# Mutating a minibinder against dUTP diphosphatase

The target is dUTP diphosphatase: MPSGRKNQIPVVLEEYLDGFGNARMPIRAHSDDAGFDLFVARETLVPAHGFADVPSGVRMQLPNGYWGMLTGRSSTIRKRGLLVVQGIIDTGYTGELFSAVWNLTDKPVLIEEGDRVAQLIILPNSTQQSVLRRSDGLGDTKRGSNGFGSSGR

The starting binder is: MREERRRELREALRELAERLREAIESGETSEVDAPKFPASLSFLSGFNKDGKEYRLRWDKEKNKFIIVGDPKAILEVLEAYLEED

Backbone model:
């Protein structure tokens, strides 16, 4: 049997009964993309040199053992001068996903409904399987060539 | 389409700016009448140059925006946006 089944992640889209908003399913534009693009659910005006929380209208239930990272898309900084603050979406968070966006330019920027400024990358939670242990030193590592010398304790 | 929505949104932002100017001049700045597209504009938020938050909150029943923080900071952002090119 093929083992290529994918995680099923429940997604709830906000209903904007007042007609002023539109939540959409996150998408991977290409099959090799690392993240799901998030659509902006409502227009958001970001002040010059300021920030705003950009709504996605998306809630989701990540599988146990996974967390989500919100980060910017390449075009967000390169074409718009907007910096998406990296967000940590812990397992168990089922609230709306917001993207905190800084505007690095000297003018306000209107982020429009339907824009894609952020993406969600879903990652295994290896921290949950890890314990830090204090040590007096670290073992030697191979450096390929001889760049590190003998740095053992 | 997208362009028509942008024009309508800019007009609503002009209406909001006018109402904010009037409120500031009168000294009654706790709320203003909402223009077109109040739900979209109710997410108008940010921080002023001193790092203090400002926000518009839509009161649907009164159809008014409650002003949180500095109304002059909100007006400055609107005016800067409306004056681009």

All the structures and outcomes here are model predictions, and none comes from an experiment.

## The helices and the central loop

Against the running best, for now the starting design, the R5K+F37M variant ties on predicted affinity. On the binder's first helix, R5 forms a salt bridge with target E43, and lysine keeps that bridge while also reaching target E113. In the binder's central loop, M37 lies against target F20 as the phenylalanine did. A positive charge and a hydrophobic side chain are each replaced in kind, which probably explains the tie. Neither mutation is kept.

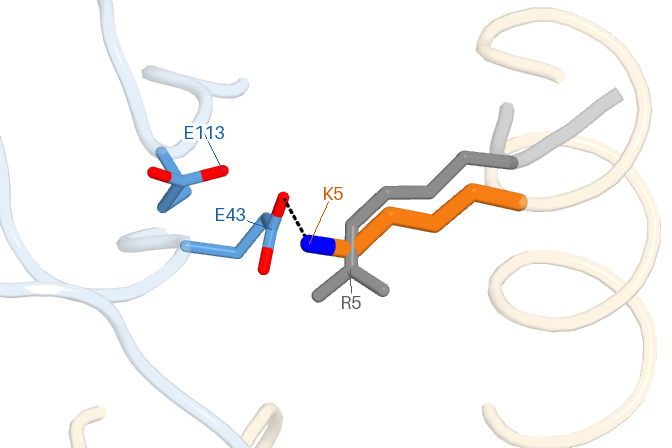
Binder R5K, with the old side chain in gray, the new one in orange and target E43 and E113 in blue. The close-ups each come from a single predicted structure, whose polar contacts are dashed; the description keeps to bonds found in a majority of the models.

With F37M+Y81F in place, predicted binding stays level. On the binder's second helix, F81 covers target L45, P108 and L110 just as tyrosine did, so the hydroxyl looks dispensable. This time binder M37 has no lasting contact, which suggests that its hold on target F20 matters little. The starting design remains the running best.

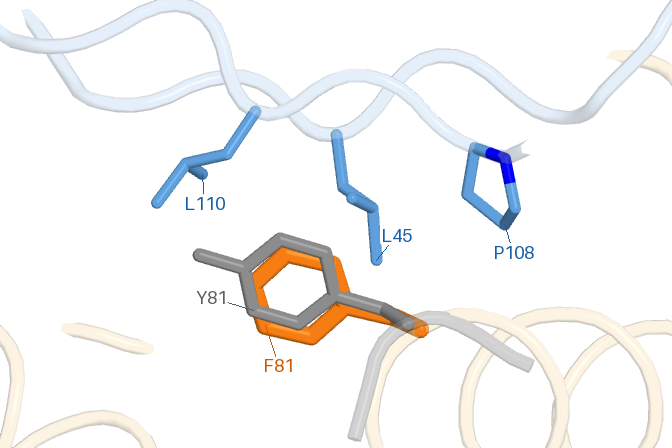
Binder Y81F beside target L45, P108 and L110.

Variant V77L is predicted to enhance affinity. Binder V77, also on the second helix, rests on target L45 and P47. Leucine keeps those partners and extends to target P108, while binder N48 picks up a contact with target P47. The likely explanation is that a slightly longer aliphatic side chain fills this nonpolar patch more completely. V77L is carried forward.

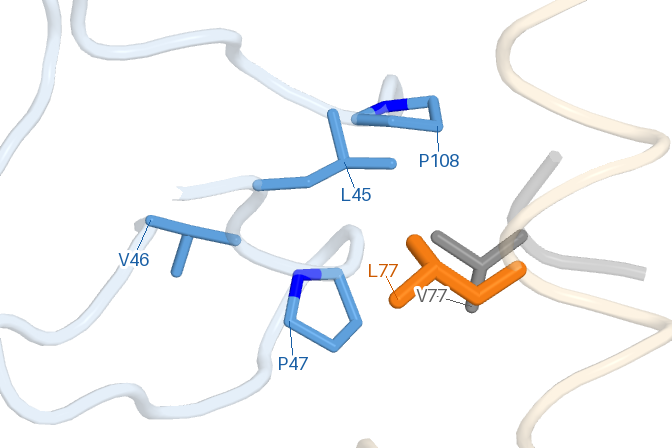
Binder V77L with target L45, V46, P47 and P108.

Against the running best, the A39G+S42F variant wins on predicted affinity. Binder loop position 39 only grazes target F20, before and after. Binder S42 gives up hydrogen bonds to target D18 and R42, and the new ring lies across target E43, T44 and L45. Next door, binder F43 gains a backbone hydrogen bond to target T44 and settles against target D53 and P55.

Exposed hydrogen bonds compete with water, so trading them for a well-seated ring could plausibly pay. Glycine may also help the loop rearrange, and the two effects cannot be separated here. Both mutations join the running best.

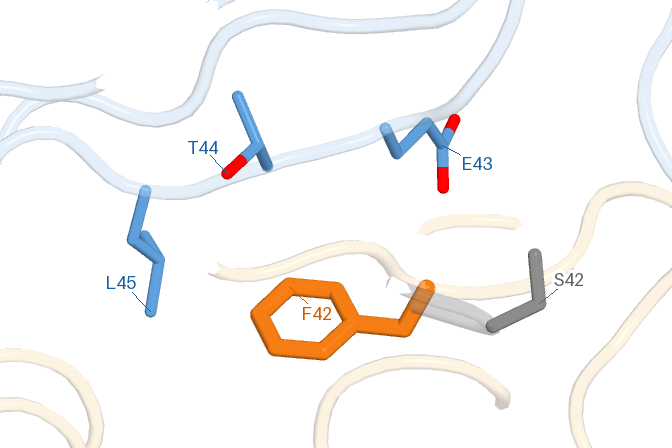
Binder S42F with target E43, T44 and L45, the old binder laid onto the new pose.

With L13E in place, predicted binding falls sharply. Position 13 on the binder's first helix only brushes target L45 as either residue, but binder R2 loses its salt bridge to target D115 and binder L9 comes off target L110. A carboxylate is costly to place in nonpolar surroundings, so it may disturb how the helix sits. The mutation is dropped.

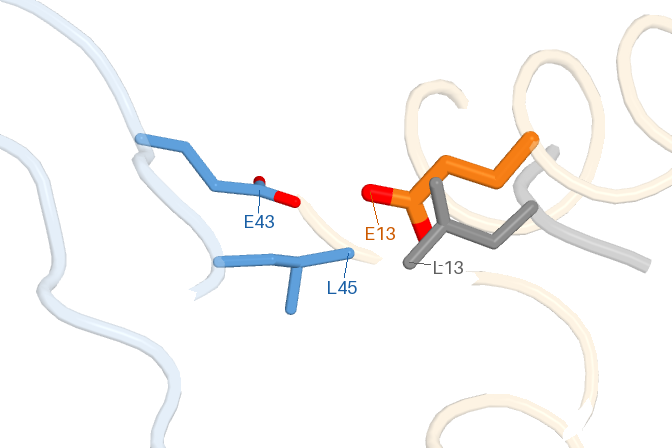
Binder L13E near target E43 and L45.

## The strands

Variant S45N+Y54A comes out as affinity-enhancing in the predictions. On the binder's second strand, N45 keeps the serine's backbone pairing and additional hydrogen bonding with target D53, though it no longer nestles against that residue. On the third strand, Y54 touched target P47 and hydrogen-bonded to the backbone of target F51, whereas alanine makes no stable contact. Binder W58 also leaves target D18.

The contacts show only losses, so they do not explain the gain, and neither mutation can be credited alone. Both are carried forward, alongside V77L and A39G+S42F.

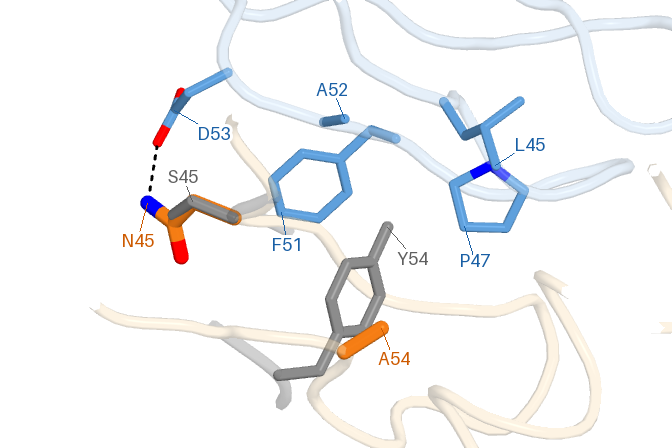
Binder S45N+Y54A with target L45, P47, F51, A52 and D53.

## The helical faces and their neighbors

Against the running best, the R2I+R5T variant loses heavily on predicted affinity. Binder R2 formed salt bridges with target E112 and D115. Binder R5 bridged to target E43, and also leaned on target F20 and hydrogen-bonded to its backbone. Neither replacement holds on to the target.

Binder M1 moves against target E43 and E112, and binder W58 returns to target D18, but binder L9 and F42 lose packing. Short, neutral side chains appear to be a poor match for this acidic patch, and the arginines stay.

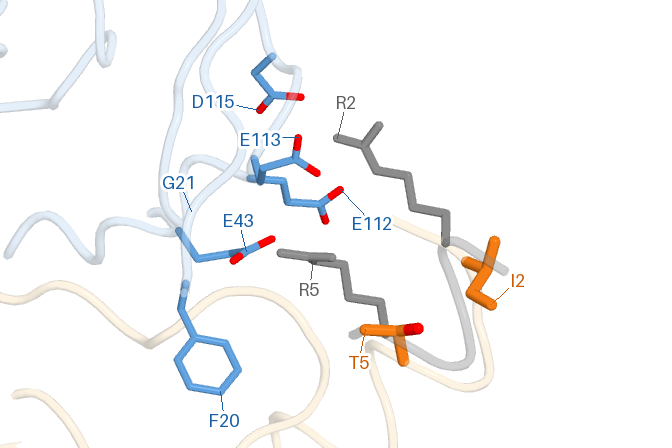
Binder R2I+R5T with target F20, E43, E112, E113 and D115.

With L41F+L77Y in place, predicted binding falls steeply. In the running best, binder L41 skims target R42 and E43, and binder L77 sits on target L45 and P47. The variant cannot be placed reliably on the target, so there are no new contacts to interpret. Tyrosine may be too bulky or polar for a site that takes valine and leucine, but L41F could contribute too. Both are discarded.

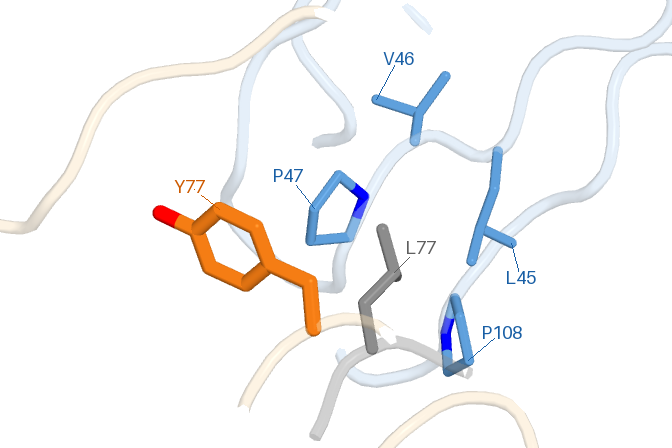
Binder L77Y with target L45, V46, P47 and P108.

Variant R2K+E84D is predicted to lower affinity. Binder K2 keeps the salt bridge to target E112 but loses the arginine's packing there and its bridge to target D115. Near the binder's C terminus, D84 gains a salt bridge with target K107 and lets go of target P108. Binder L9 and F42 lose packing around target E43, while binder W58 and K60 gain some around target D18.

Arginine's broad guanidinium group may span neighboring acids better than lysine's amine does, although the pair leaves the cause open. The running best is unchanged.

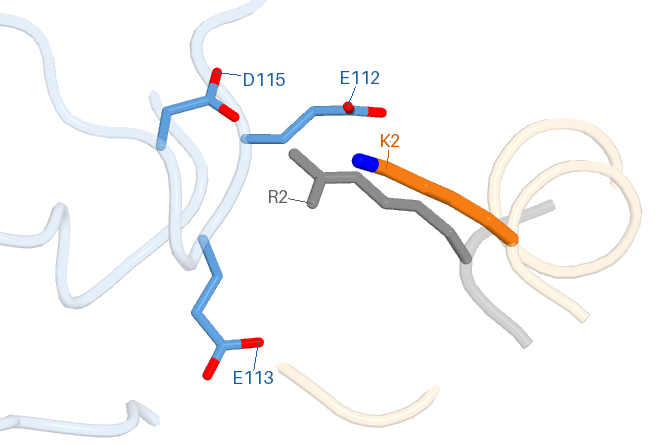
Binder R2K facing target E112, E113 and D115.

Against the running best, the R5N+Y81I variant loses by a wide margin on predicted affinity. It removes the binder arginine that engaged target F20 and E43, along with the binder ring that covered target L45, P108 and L110. No trustworthy bound arrangement emerges. Since lysine at 5 and phenylalanine at 81 were tolerated earlier, losing the charge, the ring or both is a reasonable explanation. Neither mutation is kept.

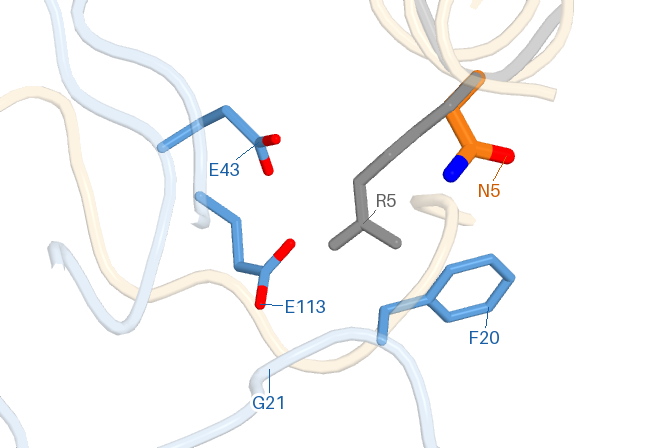
Binder R5N with target F20, G21, E43 and E113, the variant laid onto the earlier design's pose.

With E84N in place, modelled binding stays level. Binder E84 rests against target K107 and P108, and asparagine retains only K107. Apparently neither the negative charge nor the proline contact contributes much at this end of the binder. The running best keeps E84.

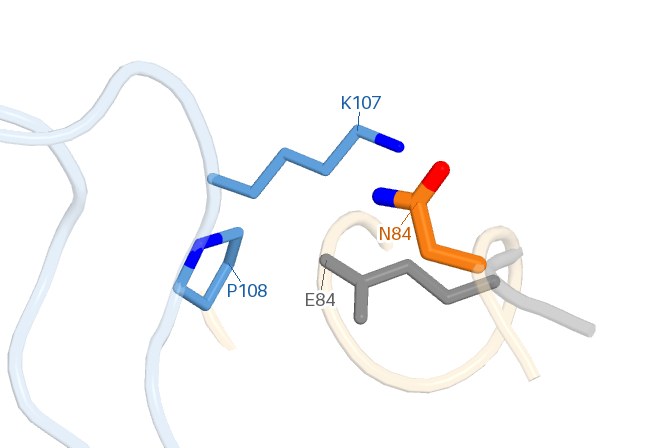
Binder E84N next to target K107 and P108.

## The central loop and the C-terminal end

Variant S40R+F43Y is predicted to lower affinity severely. Binder S40 trades its hydrogen bond to target D18 for an arginine salt bridge to target E113. Binder F43 lay against target R42, D53, P55 and F98, with backbone hydrogen bonds to target E43 and T44. Tyrosine keeps only the R42 and P55 contacts, and binder L9 and F42 lose packing as well.

The added hydroxyl may not fit the ring's site, or the arginine may draw the loop out of position. Either way, the new salt bridge does not compensate, and the pair is dropped.

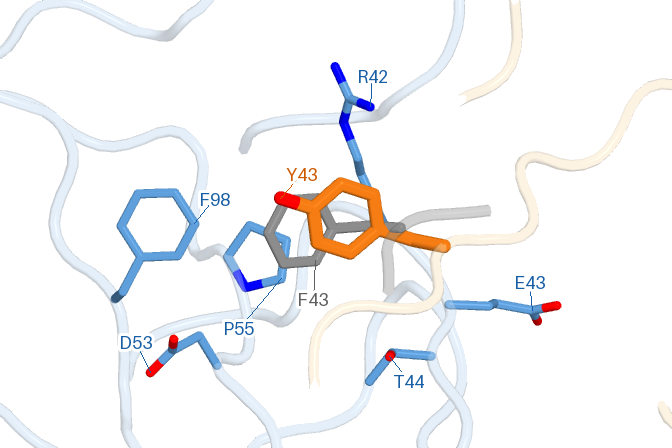
Binder F43Y among target R42, E43, T44, D53, P55 and F98.

Against the running best, the L41Y variant ties on computed affinity. Binder L41 makes only glancing contact with target R42 and E43, and tyrosine does the same while also brushing target D18. This position seems to have room for a ring without gaining from one. That makes L77Y the likelier problem in L41F+L77Y, though it was not tested alone. L41 stays.

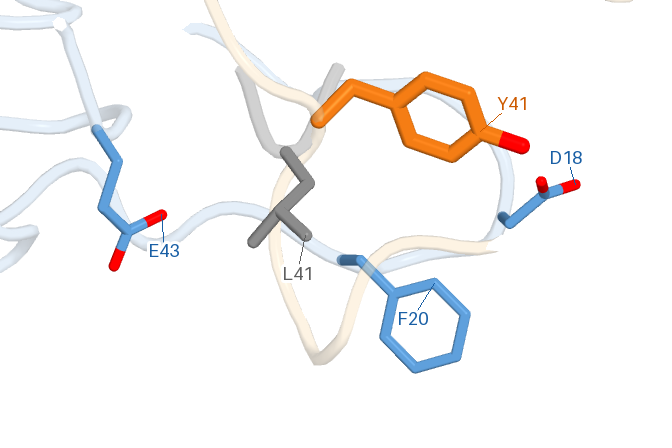
Binder L41Y near target D18, F20 and E43.

With F42S+Y81F in place, predicted binding falls a long way. Binder F81 again preserves the contacts with target L45, P108 and L110. Serine at binder 42, however, touches only target T44, where the ring stretched from E43 to L45. Binder F43 loses target R42 and its backbone pairing with target E43, and binder L9 also leaves E43.

Because Y81F was tolerated in an earlier pair, suspicion falls on F42S, with the ring probably helping to seat the whole loop. The variant is set aside.

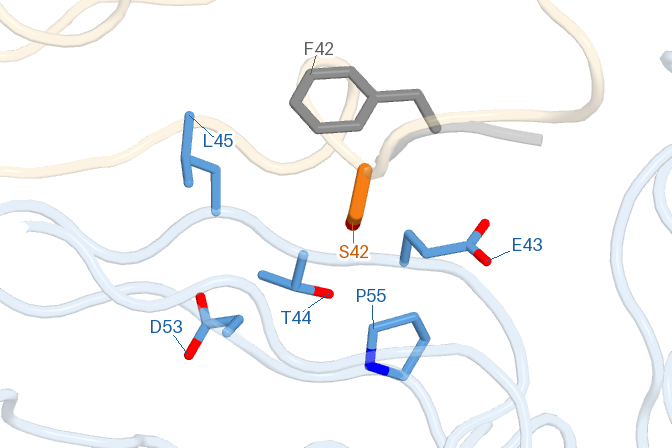
Binder F42S with target E43, T44, L45, D53 and P55.

Variant E84Q is predicted to preserve affinity. Glutamine at binder 84 stays against target K107 and replaces the packing on target P108 with a hydrogen bond to its backbone. As with asparagine, the charge appears unnecessary, and the new bond brings no evident benefit. It is not carried forward.

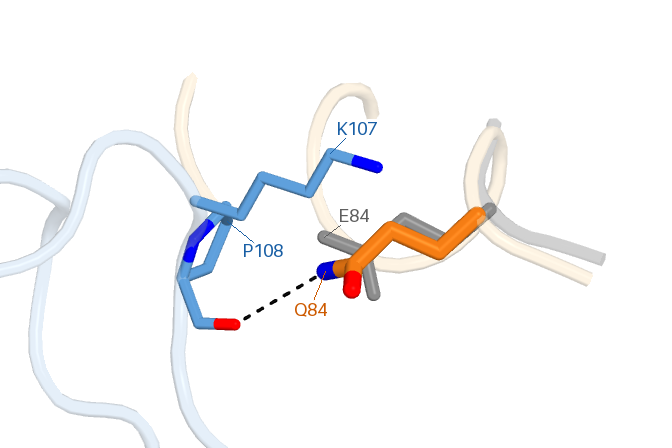
Binder E84Q beside target K107 and P108.

## The second strand and nearby loops

Against the running best, the N48S+K60L variant loses badly on predicted affinity. Binder N48 touched target P47, whereas serine lies against target F51 and pairs with its backbone. At binder loop position 60, leucine keeps target L17 and adds D18. Binder F47 and W58 gain contacts too.

Meanwhile, binder F42 comes away from target E43 and T44, and binder F43 loses its backbone hydrogen bond to T44. The gains seem to come at the expense of the central loop, though which mutation is responsible is unclear. Neither is kept.

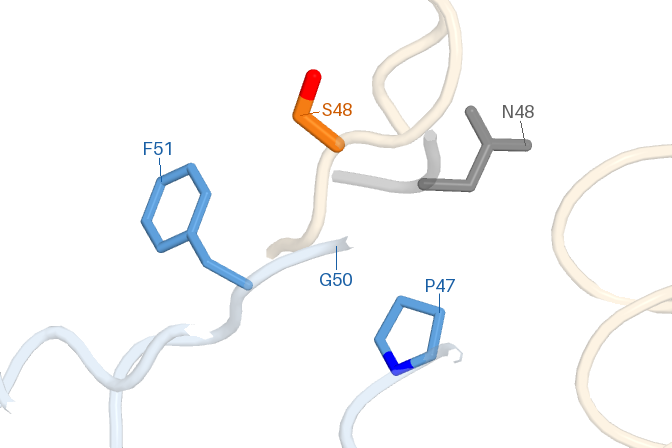
Binder N48S with target P47, G50 and F51.

With F47Y+E84Q in place, expected binding stays level. On the binder's second strand, Y47 keeps the phenylalanine's backbone pairing and side-chain contact with target F51, so the hydroxyl appears to be easily accommodated. Binder Q84 again touches target K107 and hydrogen-bonds to the backbone of target P108. The running best stands.

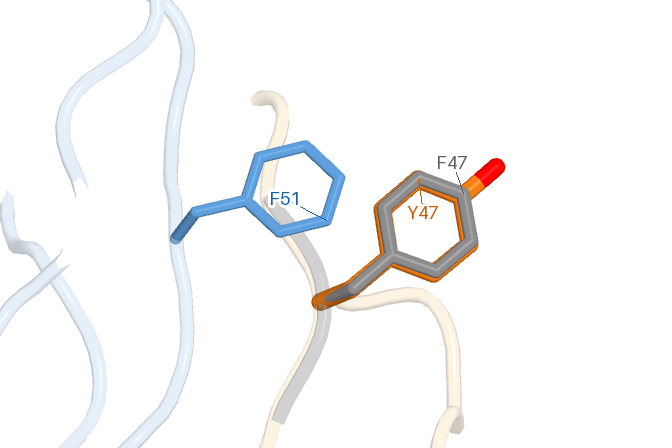
Binder F47Y against target F51.

Variant L44A is predicted to be strongly affinity-lowering. Binder L44, in the loop just before the second strand, only grazes target T44 and L45, and alanine has no steady contact. Its neighbors suffer more: binder F42 loses target E43, and binder F43 loses target D53 and the backbone hydrogen bond to target T44. Binder W58 regains target D18 without making up the difference. The leucine probably braces the loop so that the adjacent rings can engage, and it is retained.

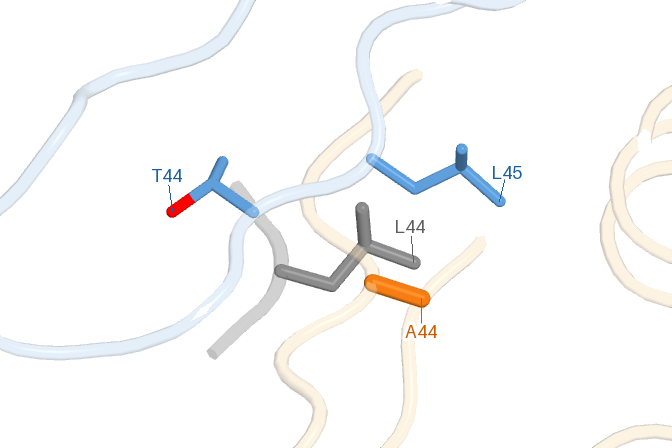
Binder L44A near target T44 and L45.

Against the running best, the L44M+F47R variant loses heavily on predicted affinity. Binder M44 lacks the leucine's light contact with target T44 and L45, while binder R47 keeps both the backbone pairing and the packing with target F51. So small a change in contacts does not account for so large a loss. Leucine's branched shape or the aromatic ring at 47 may support the binder's own structure. Both mutations are dropped.

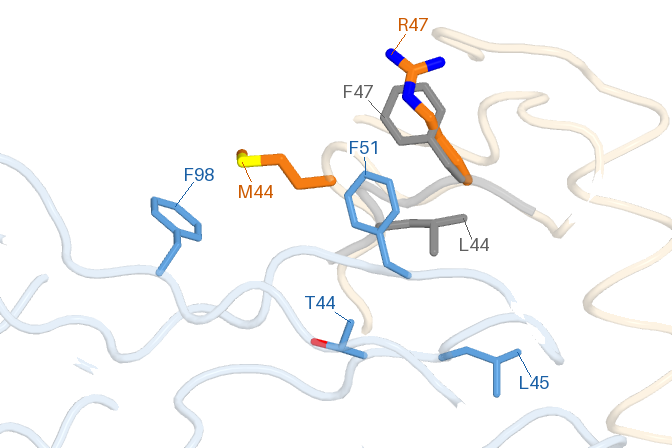
Binder L44M+F47R with target T44, L45, F51 and F98.

## The whole interface

The overall best design carries A39G+S42F+S45N+Y54A+V77L. It is predicted to bind far better than the starting design, and its interface is modelled with confidence.

Its sequence is: MREERRRELREALRELAERLREAIESGETSEVDAPKFPGSLFFLNGFNKDGKEARLRWDKEKNKFIIVGDPKAILELLEAYLEED

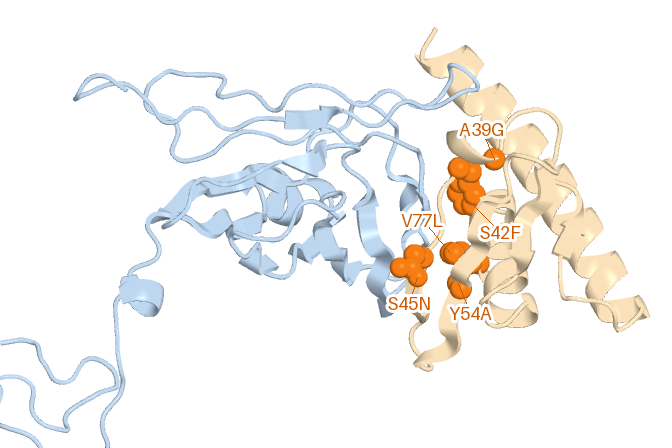
The whole final complex, with the target in pale blue, the binder in pale orange and the side chains that differ from the start as orange spheres.

The predictions favor a central loop that lays phenylalanines at binder 42 and 43 across target R42 to L45 and onto D53, P55 and F98, backed by leucine at binder 44. Beyond the loop, binder N45 and an aromatic residue at 47 pair through their backbones with target D53 and F51. Binder G39 and F42 are favored as a pair, as are N45 and A54.

On the first helix, the predictions favor long, positive side chains facing target E43, E112 and D115: arginine at binder 2, arginine or lysine at 5, and the unvaried R6, with L9 packing alongside. On the second helix they favor nonpolar cover for target L45, P47, P108 and L110, supplied by leucine at binder 77 and tyrosine or phenylalanine at 81. There is some latitude at binder 41, which accepts tyrosine, and at 84, which accepts either amide.

The clearest things to avoid are glutamate at binder 13 and alanine at 44, each very costly to predicted binding although the original leucines hardly meet the target. Paired mutations also argue, less directly, against neutralizing binder 2 and 5, removing the rings at 42, 47 or 81, and placing tyrosine at 43 or 77. In these predictions, extra contacts elsewhere do not make up for loosening the central loop from target E43 and T44.